This site posed a problem of mixed chemistry: a binder had to cover hydrophobic and aromatic side chains while accommodating the acidic and basic residues around them. The target was the retrovirus-related Pol polyprotein from transposon TNT 1-94 of rosids, possibly a single domain of it. Every structure and outcome below came from computation rather than experiment.

Target sequence: MKYTKKDTIRQRSIIGNYYHWEMTEEKDIKIQINEYHKLLEDLKSKNLFLPNVFILELLIEKLLENWTNYKKHLKHRHKKISLTDLITHIIIEDANRKECAVAKAKSLATKANVV

Starting 94-residue minibinder: SVKAVVKVFKKFIKKAKKLPKSDDEGFEDAFIDFALELADVLQEEELSEEDEDRLDFLIRQLLRFARGYPGYYYDDDDALDEIEEALDELEEDQ

Structure prediction before any mutation:
Amino acid sequence: MKYTKKDTIRQRSIIGNYYHWEMTEEKDIKIQINEYHKLLEDLKSKNLFLPNVFILELLIEKLLENWTNYKKHLKHRHKKISLTDLITHIIIEDANRKECAVAKAKSLATKANVV
Amino acid sequence: SVKAVVKVFKKFIKKAKKLPKSDDEGFEDAFIDFALELADVLQEEELSEEDEDRLDFLIRQLLRFARGYPGYYYDDDDALDEIEEALDELEEDQ
């Protein structure tokens, strides 16, 4: 399929949006994954097809800085995974992190009350 | 066929090495060019499974480099050199 100048300008804009997308700590992880999905649908709507590995690795690299050990685990994987599987793993990891944070906060509050 | 893909990667690396470390707009333009050219070349090229696996590795390494931009201004030149070496090996194995 050959692209016109108009199509190329729109593709550049959509790729720019895709590249600039960033996760933040303040948003729920599921909302942010939905934002990423919407960017992928925009790429597809303009007939821009990036390799699966491109899509997977960019999502991994955009994970928050405090996810560094989890990112290392994902980067050392030997098996190919689907985007759906990657998203499932991210949601589970987020739930685990939230559970640990709640448990840690309870422990600190208990220590403060005892004093 | 592999040569066309290697050319796209090397064009991006050459641009990235020339850019000032704080030039976000220039890096974005180079990345957009790379993404468009890569998608275009892969649409027309038929690669073996082995070559696709090596390409997947190179894409991962390049995207890990791109994650540090902007604000990168220390020794990520080694990362680009490693990618270029792997590109040269891929091309030679043809």
């Amino acid at each position: 399929m050959k692209y016109t100048k108009k199509d190329t300008i729109r593709q550049r804009s959509i790729i720019g949006n895709y590249y600039h997308w960033e996760m933040t700590e303040e948003k729920d992880i599921k909302i942010q994954i939905n934002e990423y999905h919407k960017l992928l649908e925009d790429l597809k709507s303009k007939n821009l097809f990036l390799p699966n590995v491109f899509i997977l690795e960019l999502l991994i690299e955009k994970l928050l800085e405090n996810w560094t050990n989890y990112k290392k685990h994902l980067k050392h994987r030997h098996k190919k995974i689907s985007l759906t599987d990657l998203i499932t793993h991210i949601i589970i990891e987020d739930a685990n992190r939230k559970e640990c944070a709640v448990a840690k906060a309870k422990s600190l509050a208990t220590k403060a009350n005892v004093v | 066929s592999v040569k066309a893909v290697v050319k796209v990667f090397k064009k991006f690396i050459k641009k990235a090495k020339k850019l000032p470390k704080s030039d976000d707009e220039g890096f974005e333009d180079a990345f957009i060019d790379f993404a468009l050219e890569l998608a275009d070349v892969l649409q027309e090229e038929e690669l073996s499974e082995e070559d696709e696996d090596r390409l997947d590795f190179l894409i991962r390494q390049l995207l890990r480099f791109a994650r540090g931009y902007p604000g990168y201004y220390y020794d990520d030149d080694d990362a680009l050199d490693e990618i270029e070496e792997a590109l040269d090996e891929l091309e030679e194995d043809q």

Binder helix 2 lay across target R12, I15 and Y19, while helix 3 met target V53, E57 and E61. Both reached target F54. Each mutant was compared with its parent, the best design up to that point.

## Mutant 1

F34I with D56Y greatly reduced predicted binding. On helix 2, I34 lost the faint contact of F34 with target F54; on helix 3, Y56 lay against target V53 as the aspartate had. The binder shifted, and its L38 and L63 left target P51 and F54, respectively. Either mutation could have been responsible.

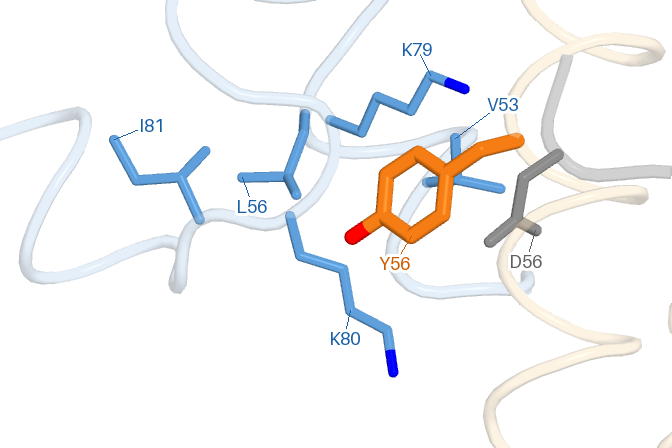
D56Y near target V53 and K80, with the old side chain gray, the new one orange and target residues blue. In every panel, a dashed line is a polar contact in that particular model; the text goes by what most predictions agree on, which may be fewer bonds.

## Mutant 2

L63F with P70K gave a better predicted binder, which became the parent. F63, on helix 3, kept the leucine's contacts with target F54 and E57 and also reached L58. Neither proline nor lysine at 70 touched the target steadily, so the broader hydrophobic ring was the likelier cause, though it was not tested alone.

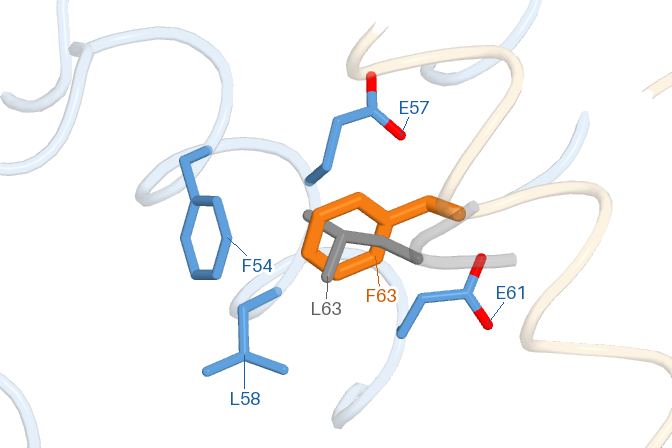
L63F beside target F54, E57, L58 and E61.

## Mutant 3

F31M and I32M, both on helix 2, left predicted binding unchanged. M31 covered target Y19 and F54 as the ring had, while M32 kept target R12 and I15 and exchanged G16 for H20. Flexible, nonpolar methionine apparently served at both positions.

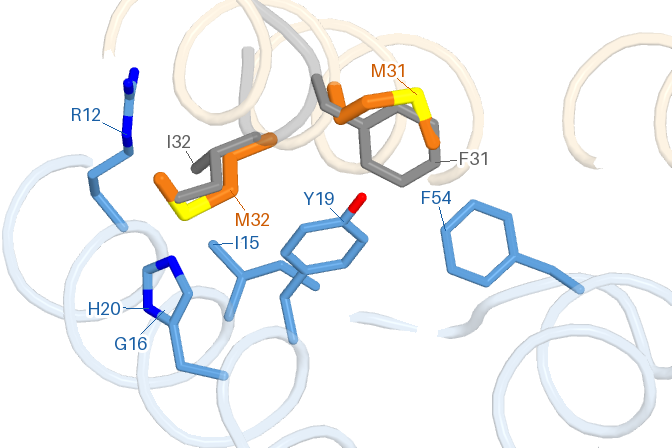
I32M and F31M among target R12, I15, G16, Y19, H20 and F54.

## Mutant 4

F27Y, I32R, D33F and F63W together were predicted to be very harmful. No reliable complex emerged, so the new contacts were unknown. Arginine put a positive charge where I32 had touched target R12, F33 could not keep the aspartate's salt bridge to that residue, and tryptophan may have crowded target F54. The blame could not be divided.

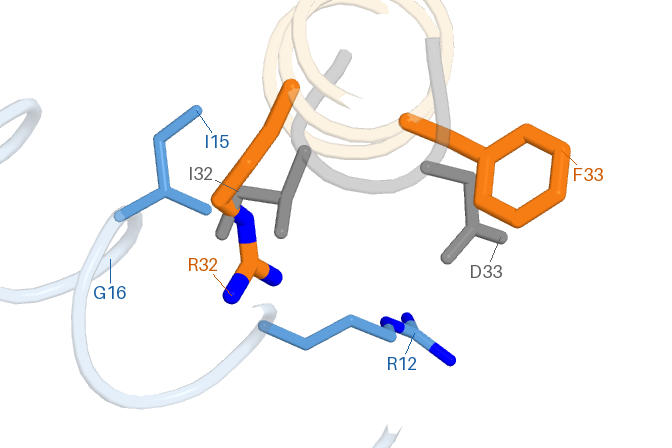
I32R and D33F near target R12, I15 and G16.

## Mutant 5

With I32V, A35I, L36F and Y73D, predicted binding stayed about level. On helix 2, V32 traded target R12 for Y19, I35 added target Y19 and L50 to the alanine's I15 and F54, and F36 added target T8 and R12. Loop position 73 stayed clear. Losses elsewhere, including the salt bridge from binder D29 to target R12, may have offset the extra packing.

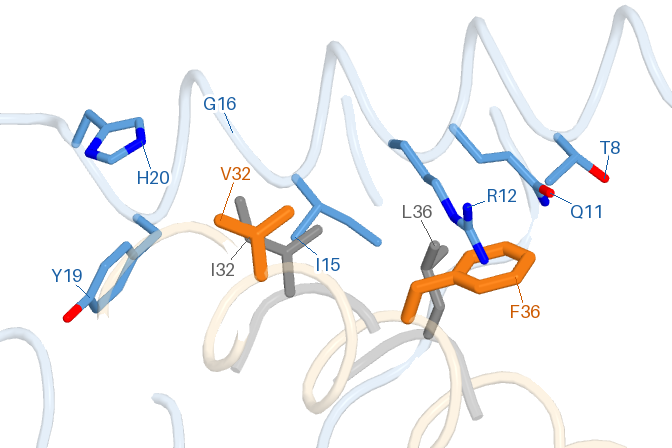
I32V and L36F along target T8, Q11, R12, I15 and Y19.

## Mutant 6

The D53Q and F63N mutant was a far poorer predicted binder, with no dependable placement on the target. Both changes were on helix 3. Glutamine removed the charge that had paired with target K80, and small, polar asparagine replaced the ring against target F54 and L58. Losing that hydrophobic cover was a plausible cause.

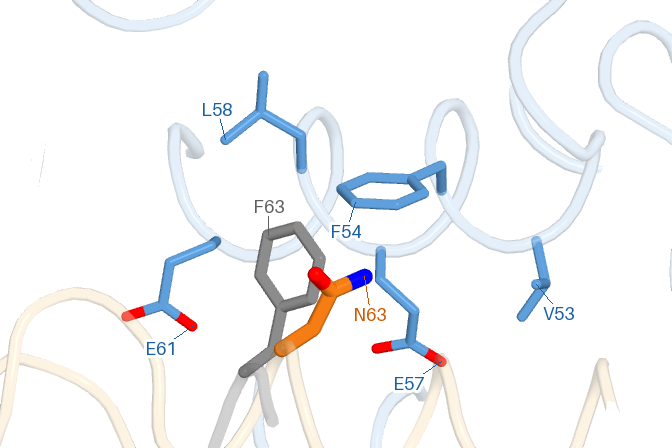
F63N near target F54, E57 and L58.

## Mutant 7

A35F with L38A was predicted to bind more weakly. F35 kept target I15 and F54 and reached Y18, L43 and L50, but trimming binder L38 removed its contact with target P51, which binder I59 also lost. The ring may have been too bulky, or the leucine may have been needed.

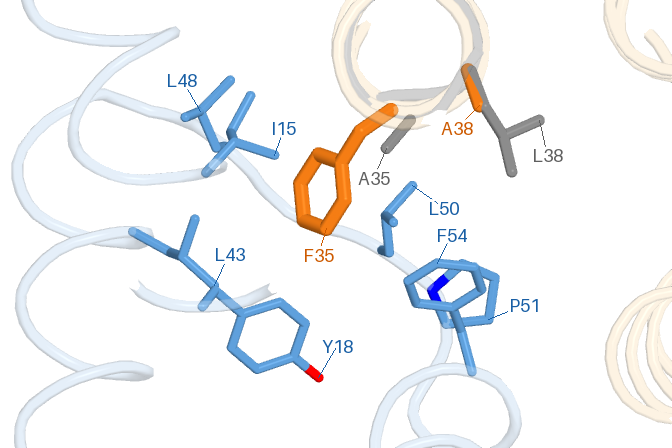
A35F and L38A among target I15, Y18, L43, L50, P51 and F54.

## Mutant 8

L36Q and R60A were predicted to be harmless. Q36 kept target I15 but left Q11. On helix 3, alanine gave up the arginine's salt bridge to target E57 and its backbone hydrogen bond to target R77, yet also ended the close approach of two positive side chains. Those effects may have cancelled.

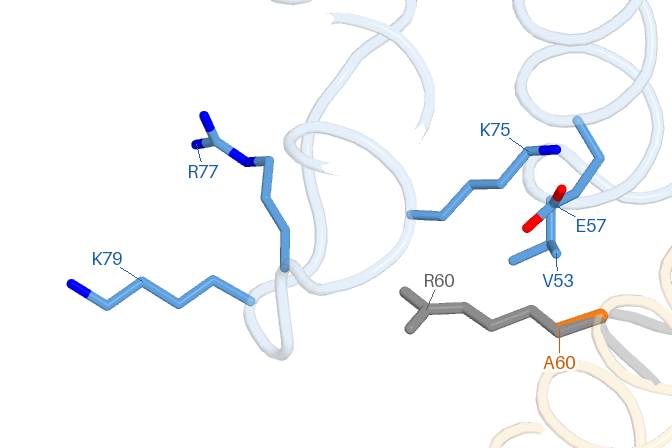
R60A near target V53, E57 and R77.

## Mutant 9

Combining E28N, I32S, A39V and R60H reduced predicted binding. N28 touched target Y19 and H20 without the glutamate's hydrogen bond to H20, V39 settled against target L48 and L50, and H60 hydrogen-bonded to target E57 in place of a salt bridge. S32 only grazed the surface, whereas isoleucine had covered target R12, I15 and G16, making this lost packing a reasonable suspect.

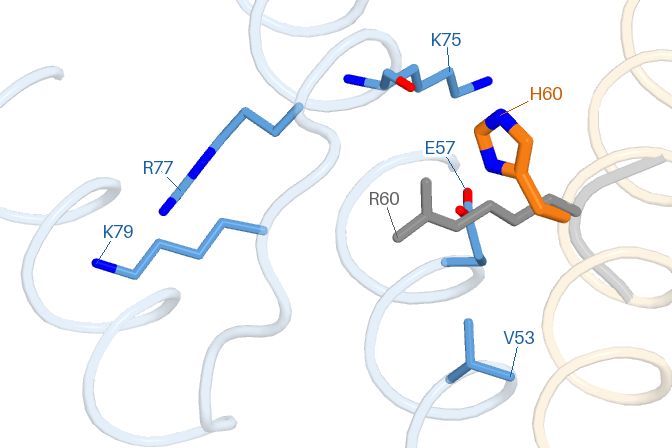
R60H near target V53, E57 and R77.

## Mutant 10

L36D with Q43Y made no appreciable difference to predicted binding. D36 still touched target I15 but not Q11, and Y43, further along helix 2, exchanged a hydrogen bond to the backbone of target N47 for contact with F49. Position 36 seemingly accepted even a charge.

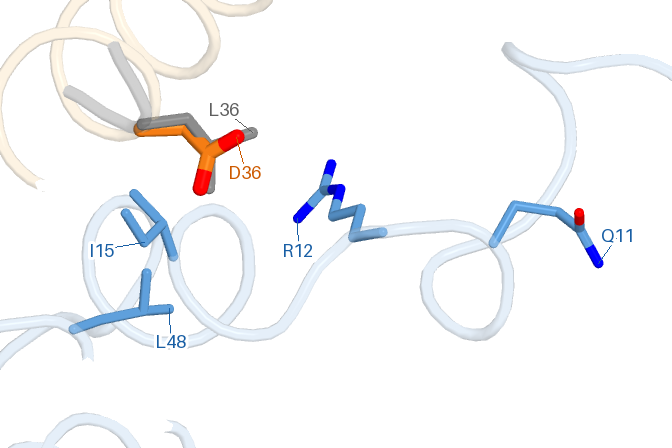
L36D beside target Q11, R12, I15 and L48.

## Mutant 11

A35I with A66R improved predicted binding, and both were carried into the new parent. I35 again extended the alanine's reach to target Y19 and L50. On helix 3, where A66 had made no steady contact, arginine lay against target Y19, hydrogen-bonded to it and formed a salt bridge with E61, despite the nearby positive charge of target K62. A35I had brought no net gain in mutant 5, which hinted at a role for R66, although the accompanying mutations differed.

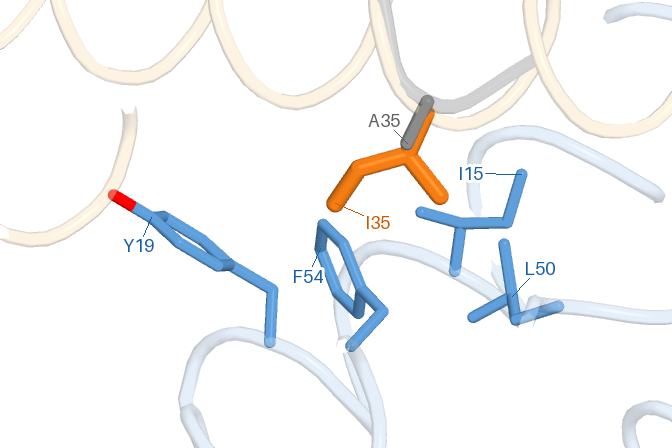
A35I among target I15, Y19, L50 and F54.

## Mutant 12

L36M, E44R, F63H and R66K yielded a poorer predicted binder. M36 traded target Q11 for T8 and R12, and position 44 stayed out of contact. H63 kept target F54 and E57 but lost L58 and E61, while K66 kept the salt bridge to target E61 without the hydrogen bond to Y19. Retaining a ring and a positive charge was apparently not enough.

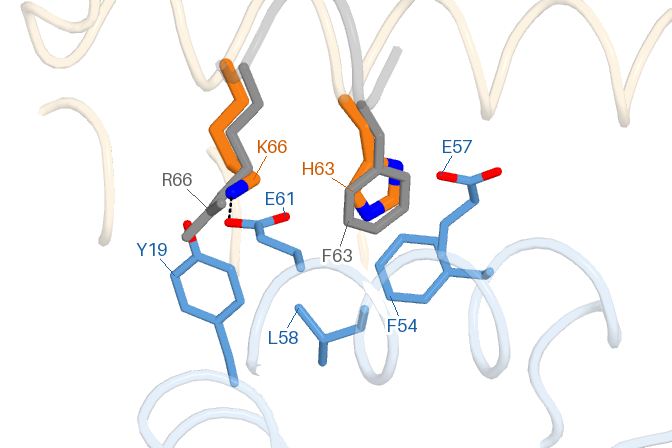
F63H and R66K near target Y19, F54, E57, L58 and E61.

## Mutant 13

F31M with L55S was predicted to bind about as tightly as the parent. Methionine once more took over the contacts with target Y19 and F54, suggesting that position 31 did not require a ring. On helix 3, S55 gave up only a glancing contact with target P51.

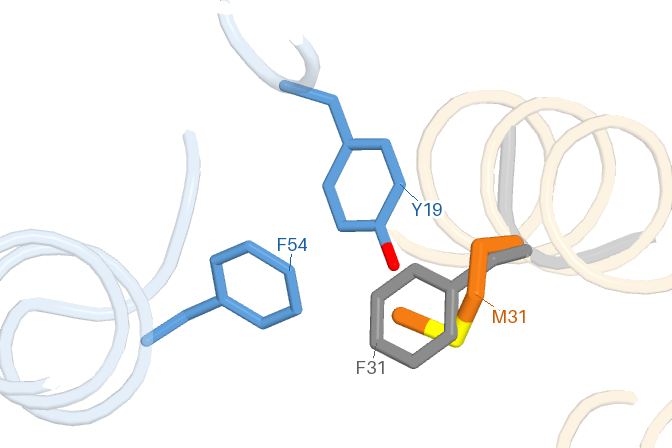
F31M against target Y19 and F54.

## Mutant 14

E28L, D56I, F63K and R66K were expected to make a much weaker binder. The binder moved on the target. L28 lost the glutamate's hydrogen bond to target Y19, and I56 added target E57 and H78 to V53. K63 paired with target E61, close to positive K75, abandoning F54 and L58, while K66 left target Y19 and E61 for E22. The new salt bridges seemingly could not replace the lost packing.

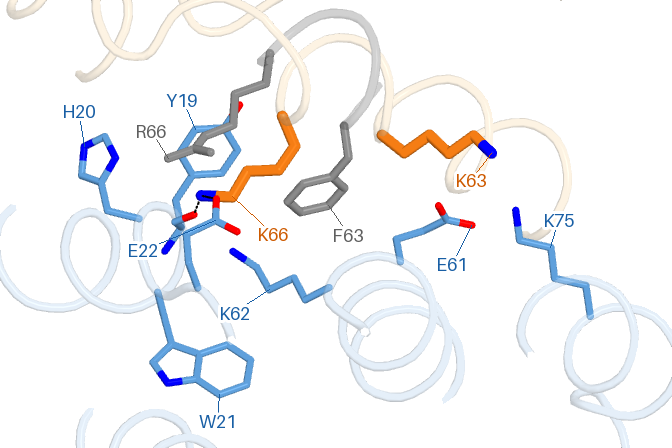
F63K and R66K near target Y19, E22, E61 and K75, with the old binder laid onto the new pose.

## Mutant 15

The mutant carrying E28N, I32V, D40R and D53E was predicted to bind more tightly and became the parent. On helix 2, D40 had only brushed target Y3, whereas the longer R40 lay against Y3 and T8 and hydrogen-bonded to T8 and Q11. N28 preserved the hydrogen bond to target Y19, and V32 kept target R12 and Y19 while trading I15 and H20 for G16. E53 lost the salt bridge to target K80. Binder Q43 and E44 also gained hydrogen bonds to the backbone of target N47 and M1, respectively. R40 offered the clearest explanation, but was never isolated.

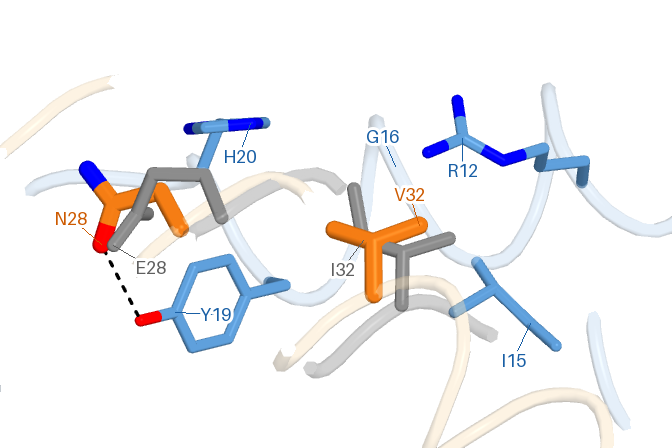
I32V and E28N beside target R12, I15, G16, Y19 and H20.

## Mutant 16

Predicted binding fell sharply with F31Y, V32D, L36V and R60H. Y31 and V36 kept their predecessors' contacts, and H60 gained a hydrogen bond to target E57. D32, however, left target R12, G16 and Y19 for a hydrogen bond to H20, and binder N28 lost its bond to Y19. As in mutants 4 and 9, a polar residue at 32 accompanied a decline, suggesting that this spot preferred nonpolar cover.

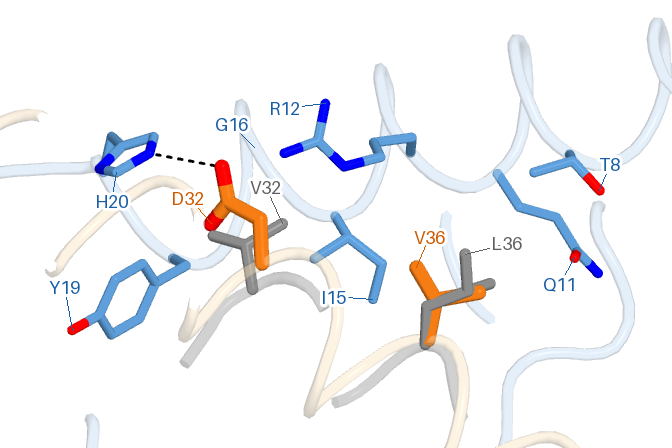
V32D and L36V along target Q11, R12, I15, G16, Y19 and H20.

## Mutant 17

F63L with R66L was expected to be a weaker binder. L63 held target F54 and E57 but fell short of L58 and E61. L66 made no steady contact, forfeiting the arginine's bonds to target Y19 and E61. Hydrophobicity alone therefore seemed insufficient for this pair of positions.

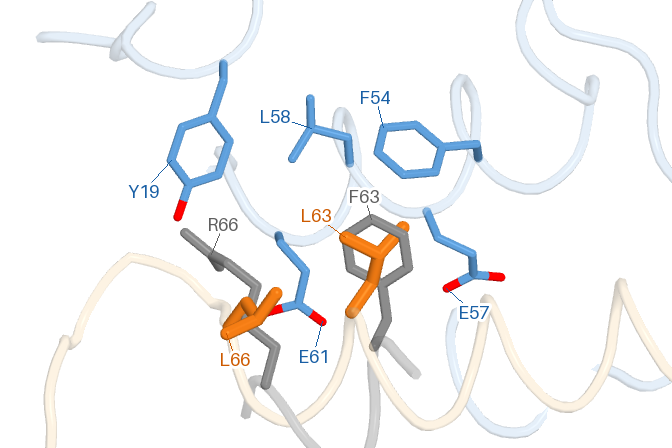
F63L and R66L near target Y19, F54, E57, L58 and E61.

## Mutant 18

F31I, I35A, R40Y and F63Y together greatly reduced predicted binding, and the binder could not be placed with confidence. Positions 31, 35 and 63 had all touched target F54; the first two shrank and the third gained a hydroxyl. Tyrosine also replaced the arginine that had bonded to target T8 and Q11. Any of these could have mattered.

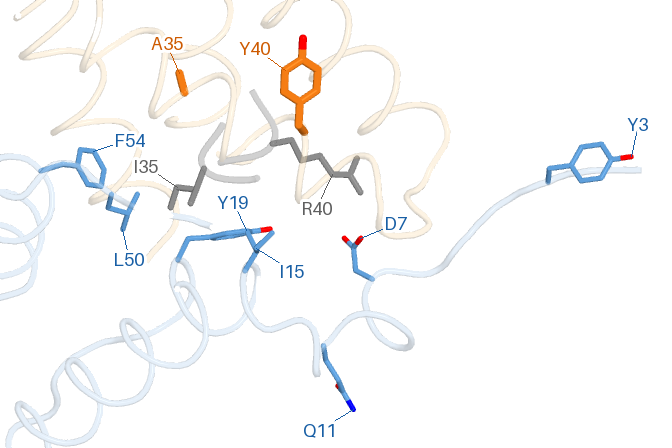
R40Y and I35A near target Y3, Q11, I15, Y19, L50 and F54.

## Mutant 19

D33M with Y72V left predicted binding essentially unchanged, so the parent was kept. M33 lay against target R12 in place of the aspartate's salt bridge, suggesting that this charge pair was replaceable. Binder loop position 72 merely went from brushing target E61 to brushing K71.

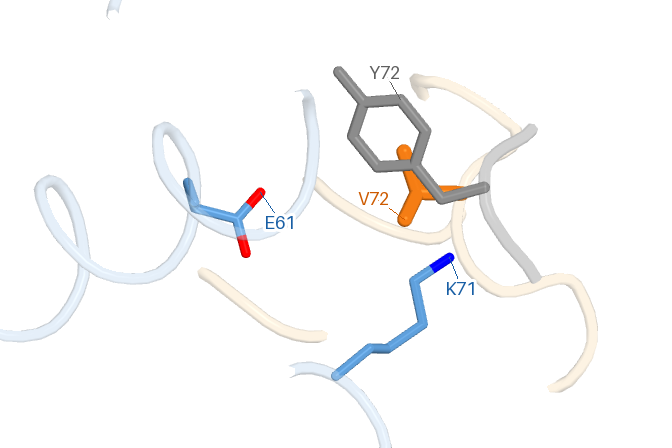
Y72V near target E61 and K71.

## What the predictions favored

Mutant 15 was the best design overall and a far better predicted binder than the start. It carried E28N, I32V, A35I, D40R, D53E, L63F, A66R and P70K.

Final sequence: SVKAVVKVFKKFIKKAKKLPKSDDEGFNDAFVDFILELARVLQEEELSEEDEERLDFLIRQLFRFRRGYKGYYYDDDDALDEIEEALDELEEDQ

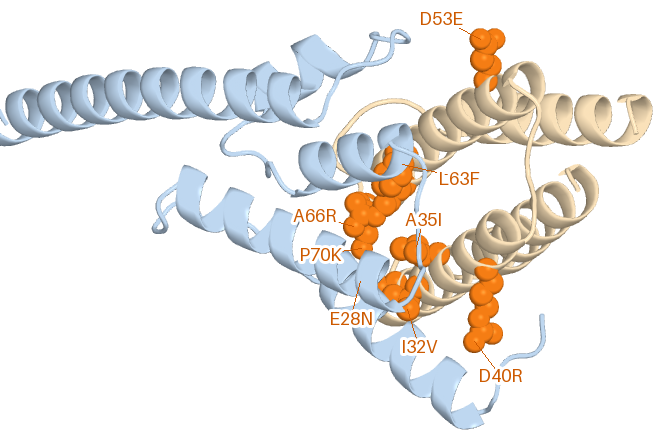
The final complex, with the target pale blue, the binder pale orange and side chains that differ from the start as orange spheres.

Because mutations came in groups, the preferences at single positions remained inferences. The predictions favored a hydrophobic center over target I15, Y19, L50, F54 and L58, built from binder phenylalanine or methionine at 31, a nonpolar residue such as valine at 32, isoleucine at 35 and phenylalanine at 63. Binder L42 and I59, never varied, covered target P51.

Around that center, they favored long hydrogen-bond donors: arginine at 66 for target Y19 and E61, and arginine at 40 for target T8 and Q11. Asparagine or glutamate at 28 could bond to target Y19. Binder positions 33, 36 and 60 were more forgiving, and the salt bridges from 33, 53 and 60 appeared dispensable.

The changes to avoid were those that accompanied weaker predicted binding: polar or charged residues at 32, any tested replacement of F63 or R66, phenylalanine at 35 paired with alanine at 38, and bulky hydrophobic residues at 56, which both times came with a shift in how the binder sat.